The starting design is an 80-residue minibinder that lies against its target, a bacterial DUF1488 domain-containing protein, mainly through its second and third helices.

Target sequence: MSNVLIEGRFVVCAACRYGDLIVCGARHYDMVMHSQLRQIREDKLFDFEAVGRAEQGFIDQFGVFMSREEAFKVAKAAGQLNVRRLKTPHPDSTELFSEDLY

Starting binder sequence: MDYSELSPRQRELVDEFEEAKRELAEIKREAEERGDDGFDRAKERFLDKTIKKFGKKAKDPKDLELLDEFLEFIYRNFGR

The two are predicted to dock like this:
Amino acid sequence: MSNVLIEGRFVVCAACRYGDLIVCGARHYDMVMHSQLRQIREDKLFDFEAVGRAEQGFIDQFGVFMSREEAFKVAKAAGQLNVRRLKTPHPDSTELFSEDLY
Amino acid sequence: MDYSELSPRQRELVDEFEEAKRELAEIKREAEERGDDGFDRAKERFLDKTIKKFGKKAKDPKDLELLDEFLEFIYRNFGR
Repeated sequence: MSNVLIEGRFVVCAACRYGDLIVCGARHYDMVMHSQLRQIREDKLFDFEAVGRAEQGFIDQFGVFMSREEAFKVAKAAGQLNVRRLKTPHPDSTELFSEDLY
Repeated sequence: MDYSELSPRQRELVDEFEEAKRELAEIKREAEERGDDGFDRAKERFLDKTIKKFGKKAKDPKDLELLDEFLEFIYRNFGR
């Protein structure tokens, strides 16, 4: 079975990566992500320093984390950019934000 | 608010979060004055920078409580 990971990928949802842990939500800093962070914070084994290196990005349909820059390329190739919200900014805009999707 | 019970570092974090709240309110007001529908994108960009600054200073679990309070405020006052 062919596995062309770049071809046919789409952005599924917003995500933040705290070391090895990924939390997901509809948008960055929404209440879904917030509730997950609260639960993780109560875990005695949570690596606190991972919060200092938190990465904002997205996941694809395979659960693979992407930076905002990688996600922009994927969303653009998949036709996911919401033209009503994506203003025509500078031509060199290369980072995806969750409002660019919906 | 237990500001007097915080360490100097934690007070600095609170002060930075309070400043961030004021800056975000200004960004929102400016967007509303222009009739600009780009506030949500500007908010995400601003919060990315704010959280990154927090991460450079954070040292212990109490700091996460300060972040949690900040994000809840943002959700209630600027959120979706």

On binder helix 2, Arg41 forms a salt bridge with target Asp100, while Glu44 and Asp48 both pair with target Arg68. Helix 3 runs along target His34, Arg38, Arg41 and Phe48. All structures and effects described here are computed predictions of the interface, not measurements. Each design is made from, and compared with, the best one so far, called the parent sequence.

The binder carrying Asp48Ala, Lys59Glu, Glu72Met and Arg80Met is predicted to bind less well than the parent sequence. It has no reliable modelled position, so its new contacts are unknown. Alanine cannot keep the hydrogen bond to target Tyr29 or the salt bridge to target Arg68 that Asp48 makes, a plausible cost, although the other swaps may contribute.

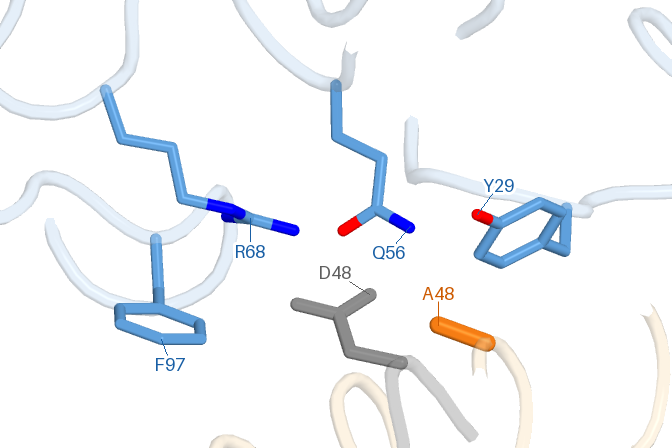
Asp48Ala, with the old side chain in gray, the new one in orange, and target Tyr29, Gln56, Arg68 and Phe97 in blue. Throughout, dashed lines are the polar contacts of just the one model drawn; only those that persist from model to model count as bonds in the text.

The predicted interface for Asp40Met with Asp68Ile is better than that of the parent sequence. Binder Met40 rests against target Glu99, where aspartate had brought like charges together. Binder Ile68 gives up hydrogen bonds to target His34 and salt bridges to target Arg38 and Arg41, and instead packs against target Leu37 and Arg38. Relief of repulsion, added nonpolar contact or both could explain the gain. Both swaps are carried forward.

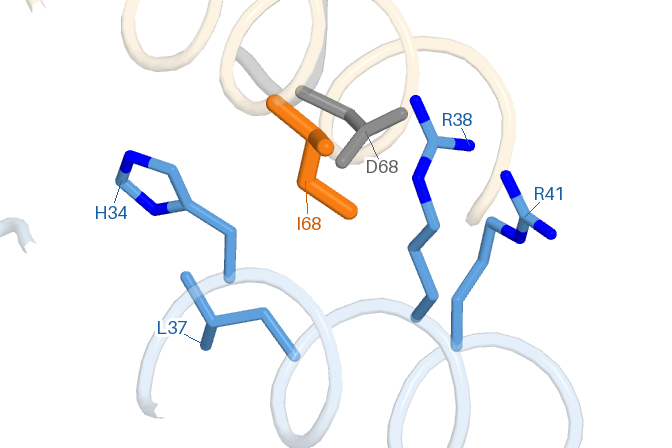
Asp68Ile beside target His34, Leu37, Arg38 and Arg41.

With Asp37Lys, Arg41Lys, Arg45Asp and Pro61Ser, the modelled complex seems far more loosely bound, and the binder cannot be placed with confidence. In the parent, binder Asp37 hydrogen-bonds to the backbone of target Lys87 and Thr88, and binder Arg41 and Arg45 lie against target Phe97. The charge reversals and the loss of arginine's flat guanidinium group probably disrupt this patch.

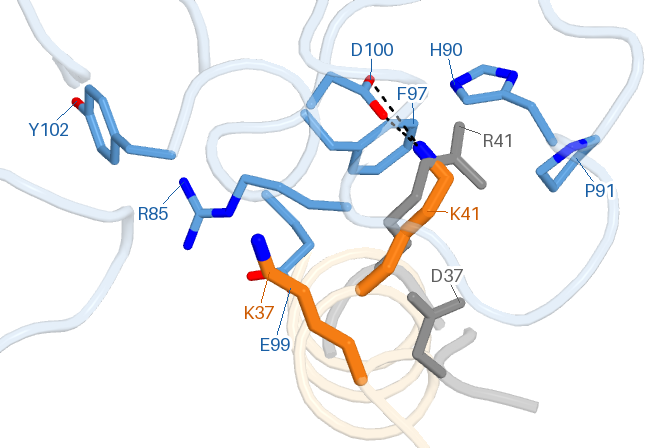
Arg41Lys and Asp37Lys near target Arg85, His90, Phe97, Glu99 and Asp100.

A design carrying Arg41Val, Ala58Gln, Leu71Val and Tyr75Glu is predicted to fall far short of the parent sequence. No dependable arrangement emerges. Valine cannot replace the salt bridge from binder Arg41 to target Asp100, and Glu75 puts an acid where tyrosine had touched target Asp30 and Met31. Either could be costly, but neither is tested alone.

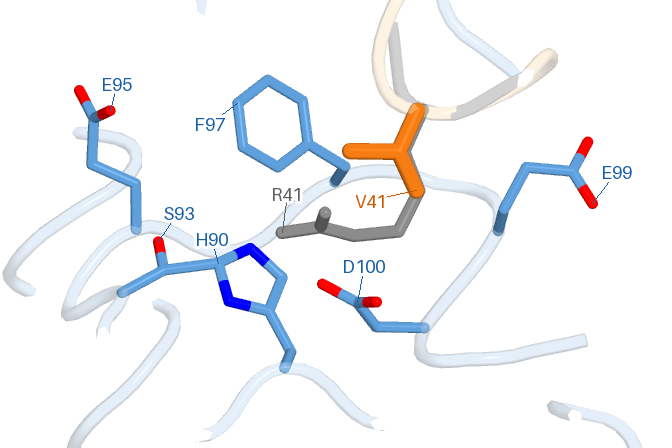
Arg41Val, laid onto the parent's pose, near target His90, Phe97 and Asp100.

For Asp60Leu with Ile68Leu, the computed interface is far worse than that of the parent sequence, with no trustworthy placement. Binder Asp60, in a loop, only grazes target Phe48, whereas Ile68 sits against target Leu37 and Arg38. Leucine's different branching may fit poorly, or the loop may need its aspartate; the contacts do not explain so large a loss.

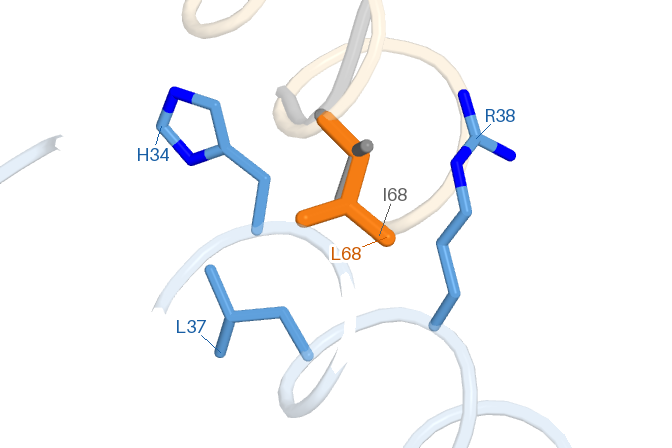
Ile68Leu, laid onto the parent's pose, beside target His34, Leu37 and Arg38.

With Glu5Lys, Ile51Val, Ala58Ile and Leu64Phe, the predicted complex seems more tightly bound. On helix 3, Phe64 keeps leucine's contacts with target Arg41 and Phe48 and also reaches target Ile40 and Val51, suggesting that the ring fills this largely nonpolar patch better. Binder positions 51 and 58 keep their respective partners, target Tyr29 and Phe48, and position 5 has no lasting contact. Phe64 is a plausible but unproven source of the gain, and all four swaps are kept.

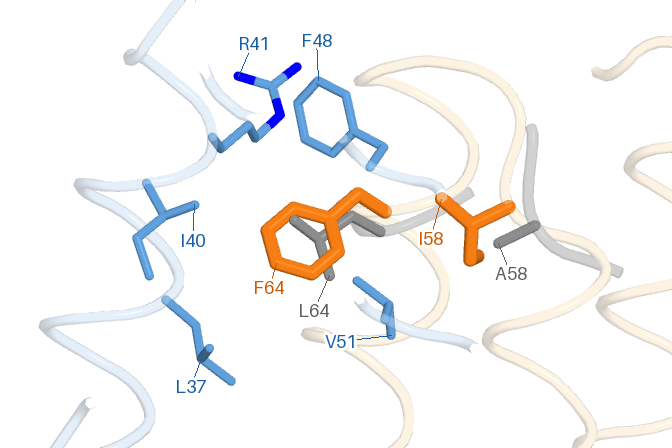
Leu64Phe and Ala58Ile among target Leu37, Ile40, Arg41, Phe48 and Val51.

The binder carrying Thr50Ala is expected to bind about as well as the parent sequence. Neither side chain at this helix 2 position steadily touches the target. Elsewhere, binder Phe64 gains contact with target Phe46, and binder Glu65 loses its salt bridge to target Arg41. The swap is not kept.

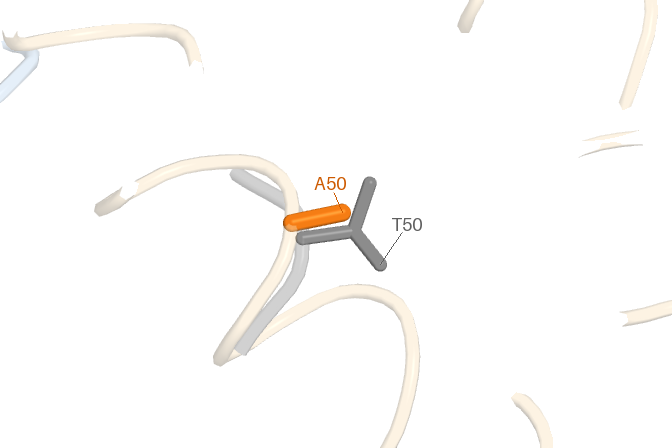
Thr50Ala, with no target residue close enough to be drawn.

The predicted interface for Ala42Leu with Glu69Asp is about equal to that of the parent sequence. These positions, on helices 2 and 3, make no persistent target contact before or after, which probably explains their tolerance. The parent is unchanged.

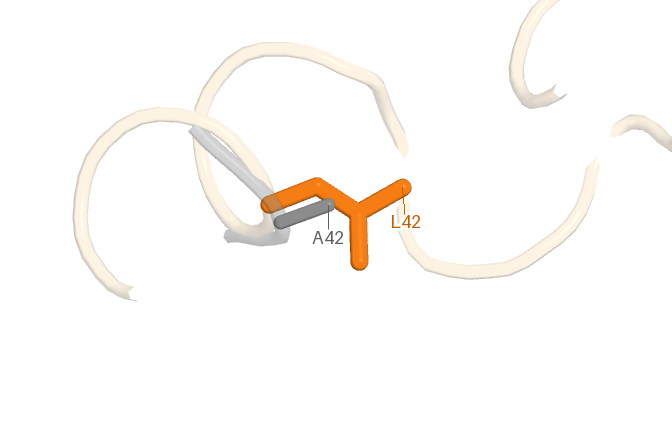
Ala42Leu, with no target residue within drawing distance.

With Lys52Leu and Glu72Trp, the modelled complex seems far more loosely bound, and its geometry is uncertain. Binder Lys52 only brushes target Val51, Gly52 and Ala54, while Glu72 lies against target His34 and pairs with target Arg38. Tryptophan removes that charge and may be too bulky, though its effect cannot be separated from that of Lys52Leu.

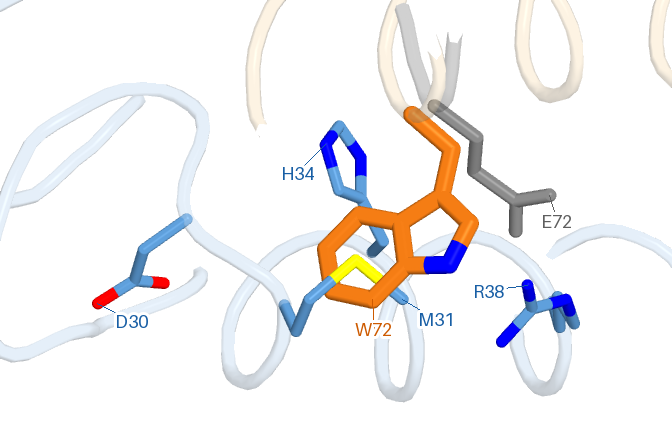
Glu72Trp, laid onto the parent's pose, near target Asp30, Met31, His34 and Arg38.

A design carrying Lys53Arg and Lys62Glu is predicted to outperform the parent sequence. Binder position 53 still has no steady contact, while position 62 now lightly touches target Arg41. Binder Glu65 gains a salt bridge to target Arg38, and binder Gly55 a backbone hydrogen bond to target Gly52. Exchanging a positive charge for a negative one plausibly suits this arginine-bearing surface, although the direct contact is slight. Both swaps are carried forward.

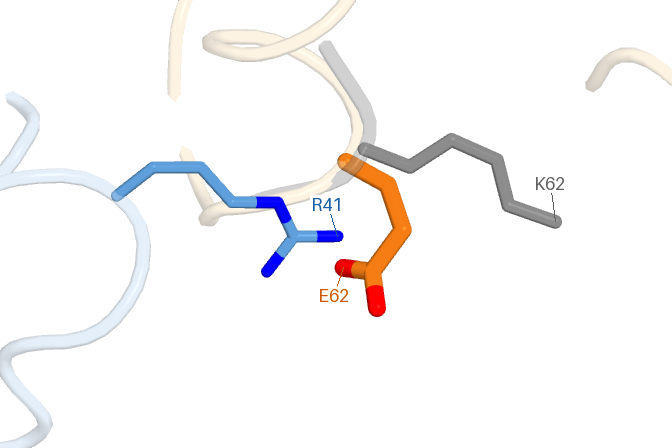
Lys62Glu near target Arg41.

For Arg41Lys, Glu44Asn, Ile58Leu and Glu72Leu, the computed interface is far worse than that of the parent sequence, and the binder finds no convincing position. In the parent, binder Glu44 hydrogen-bonds to target His28 and Ser98 and pairs with target Arg68, while binder Arg41 engages target His90, Ser93, Phe97 and Asp100. A shorter, neutral asparagine and a lysine with less hydrogen-bonding capacity probably cannot sustain this network.

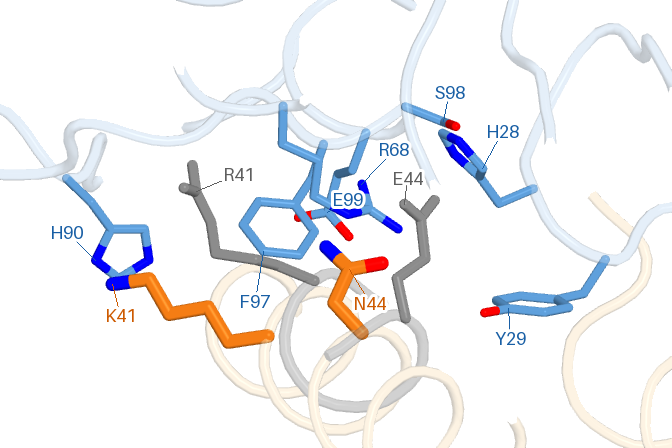
Glu44Asn and Arg41Lys, laid onto the parent's pose, near target His28, Arg68, His90, Phe97 and Ser98.

With Ile58Phe, Pro61Glu, Glu62Ile and Ile68Asp, the predicted complex seems much more loosely bound. Binder Asp68 bonds to target His34 and Arg38 but lacks isoleucine's packing against target Leu37. Binder Ile62 has no steady contact, Phe64 loses target Ile40, and Glu65 loses its bridge to target Arg38. The new polar bonds apparently do not offset the combined disturbance along helix 3.

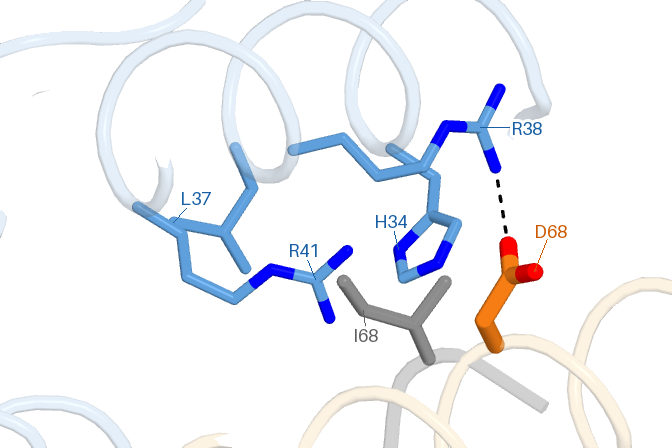
Ile68Asp beside target His34, Leu37, Arg38 and Arg41.

The binder carrying Ile68Glu alone is predicted to underperform the parent sequence. Glutamate still touches target Leu37, Arg38 and Arg41 and adds a salt bridge to the last of these. However, binder Glu65 and Glu72 lose their bridges to the target arginines, suggesting that another acid here competes for partners already engaged.

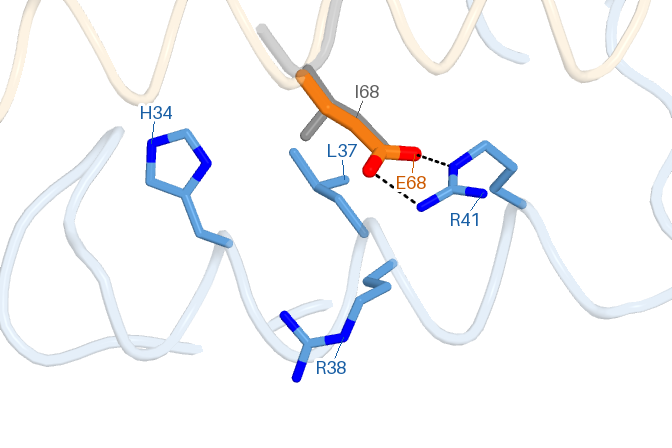
Ile68Glu beside target His34, Leu37, Arg38 and Arg41.

The predicted interface for Asp48Asn is worse than that of the parent sequence. On helix 2, asparagine hydrogen-bonds to target Gln56 and Arg68, but the salt bridge to that arginine and the hydrogen bonds to target Tyr29 are gone. Because the side chains are nearly the same size, the negative charge is probably what matters.

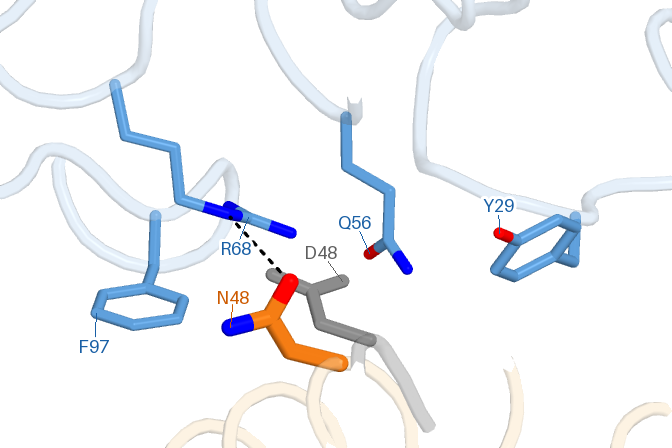
Asp48Asn among target Tyr29, Gln56, Arg68 and Phe97.

With Glu72Leu, the modelled complex seems about as tightly bound. Leucine stays against target His34 and trades the salt bridge to target Arg38 for contact with target Met31, apparently an even exchange. Binder Asp48 also loses its hydrogen bonds to target Tyr29, hinting that these matter less than its charge. The swap is not kept.

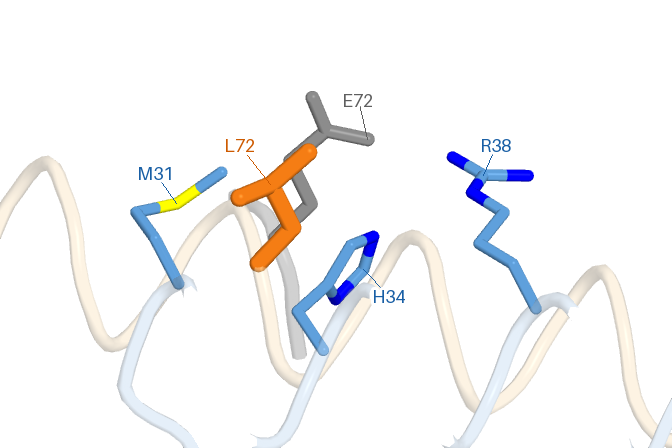
Glu72Leu near target Met31, His34 and Arg38.

A design carrying Leu71Phe is predicted to bind better than the parent sequence. Leucine at this helix 3 position scarcely reaches target Tyr29 and Leu37, whereas phenylalanine packs against both and against target His34. Binder Glu44 also gains packing with target Tyr29 and Arg68. The larger ring appears to fill an underused space, and the swap is carried forward.

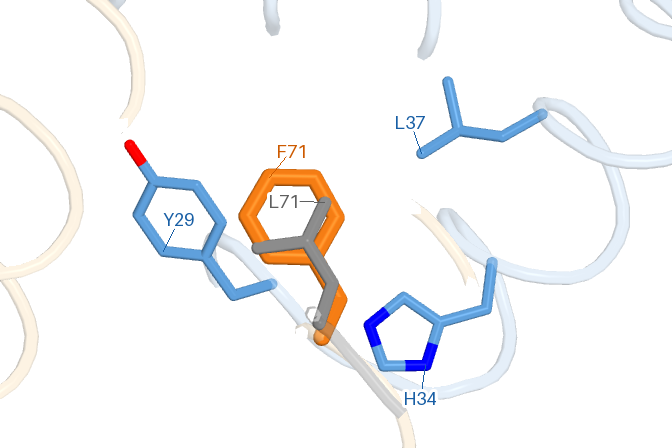
Leu71Phe among target Tyr29, His34 and Leu37.

For Ile68Trp, the computed interface is worse than that of the parent sequence. Tryptophan keeps isoleucine's partners and adds target His34, but binder Asp37, in a loop, loses its hydrogen bonds to the backbone of target Lys87 and Thr88. The bulky ring may shift the whole binder, gaining local contact at a cost elsewhere.

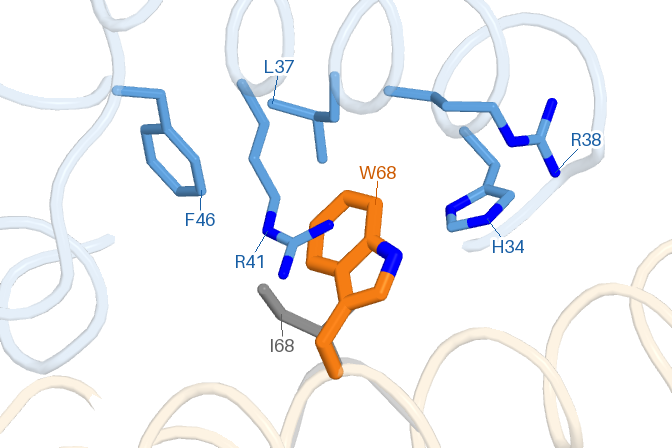
Ile68Trp, with the parent laid onto the new pose, near target His34, Leu37, Arg38, Arg41 and Phe46.

With Asp37Gly, Val51Met, Glu65Ala and Arg80Met, the predicted complex seems far more loosely bound. Binder Gly37 lacks aspartate's hold on target Leu86, Lys87 and Thr88, and Ala65 cannot pair with target Arg38 and Arg41. Binder Met51 stays on target Tyr29, and Met80 replaces a like-charge approach to target Arg27 with packing. The lost polar contacts probably outweigh that relief.

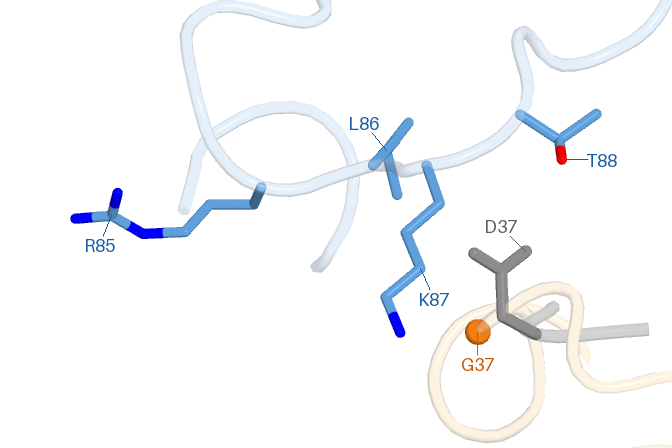
Asp37Gly near target Arg85, Leu86, Lys87 and Thr88.

The best design overall carries Glu5Lys, Asp40Met, Ile51Val, Lys53Arg, Ala58Ile, Lys62Glu, Leu64Phe, Asp68Ile and Leu71Phe. Its interface is modelled with confidence, and it is predicted to bind far better than the starting design.

Final binder sequence: MDYSKLSPRQRELVDEFEEAKRELAEIKREAEERGDDGFMRAKERFLDKTVKRFGKKIKDPEDFELLIEFFEFIYRNFGR

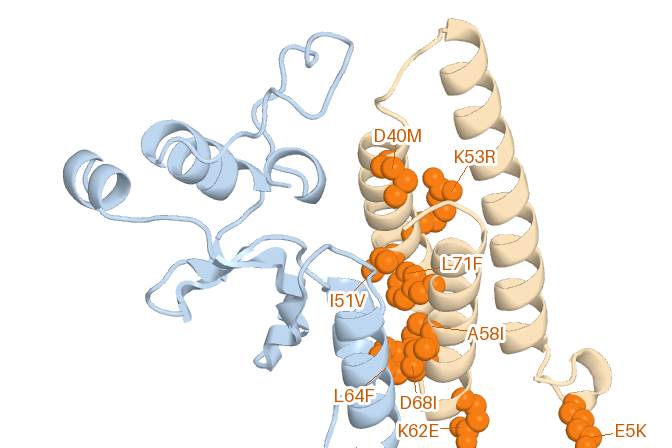
The whole final complex, with the target in pale blue, the binder in pale orange and side chains that differ from the start as orange spheres.

The predictions favor a binder with a polar anchor in and just before helix 2: Asp37 for the target backbone at Lys87 and Thr88, Arg41 for target Phe97 and Asp100, and the acids Glu44 and Asp48 for target Arg68. Only Asp48 is tested alone; the others are supported by their contacts and by grouped swaps. At binder position 40, a neutral side chain appears to suit the neighboring target Glu99.

On helix 3, they favor well-fitted nonpolar side chains: Phe71 against target Tyr29, His34 and Leu37, Ile68 against target Leu37, and probably Phe64 against target Ile40, Phe48 and Val51. Flanking acids at binder positions 62 and 65 appear to complement target Arg38 and Arg41, while position 72 accepts glutamate or leucine. The predictions disfavor neutralizing Asp48, placing an acid or tryptophan at binder position 68, and combinations that shorten or reverse the charged anchors. An added local contact seems to help only if the rest of the interface stays well seated.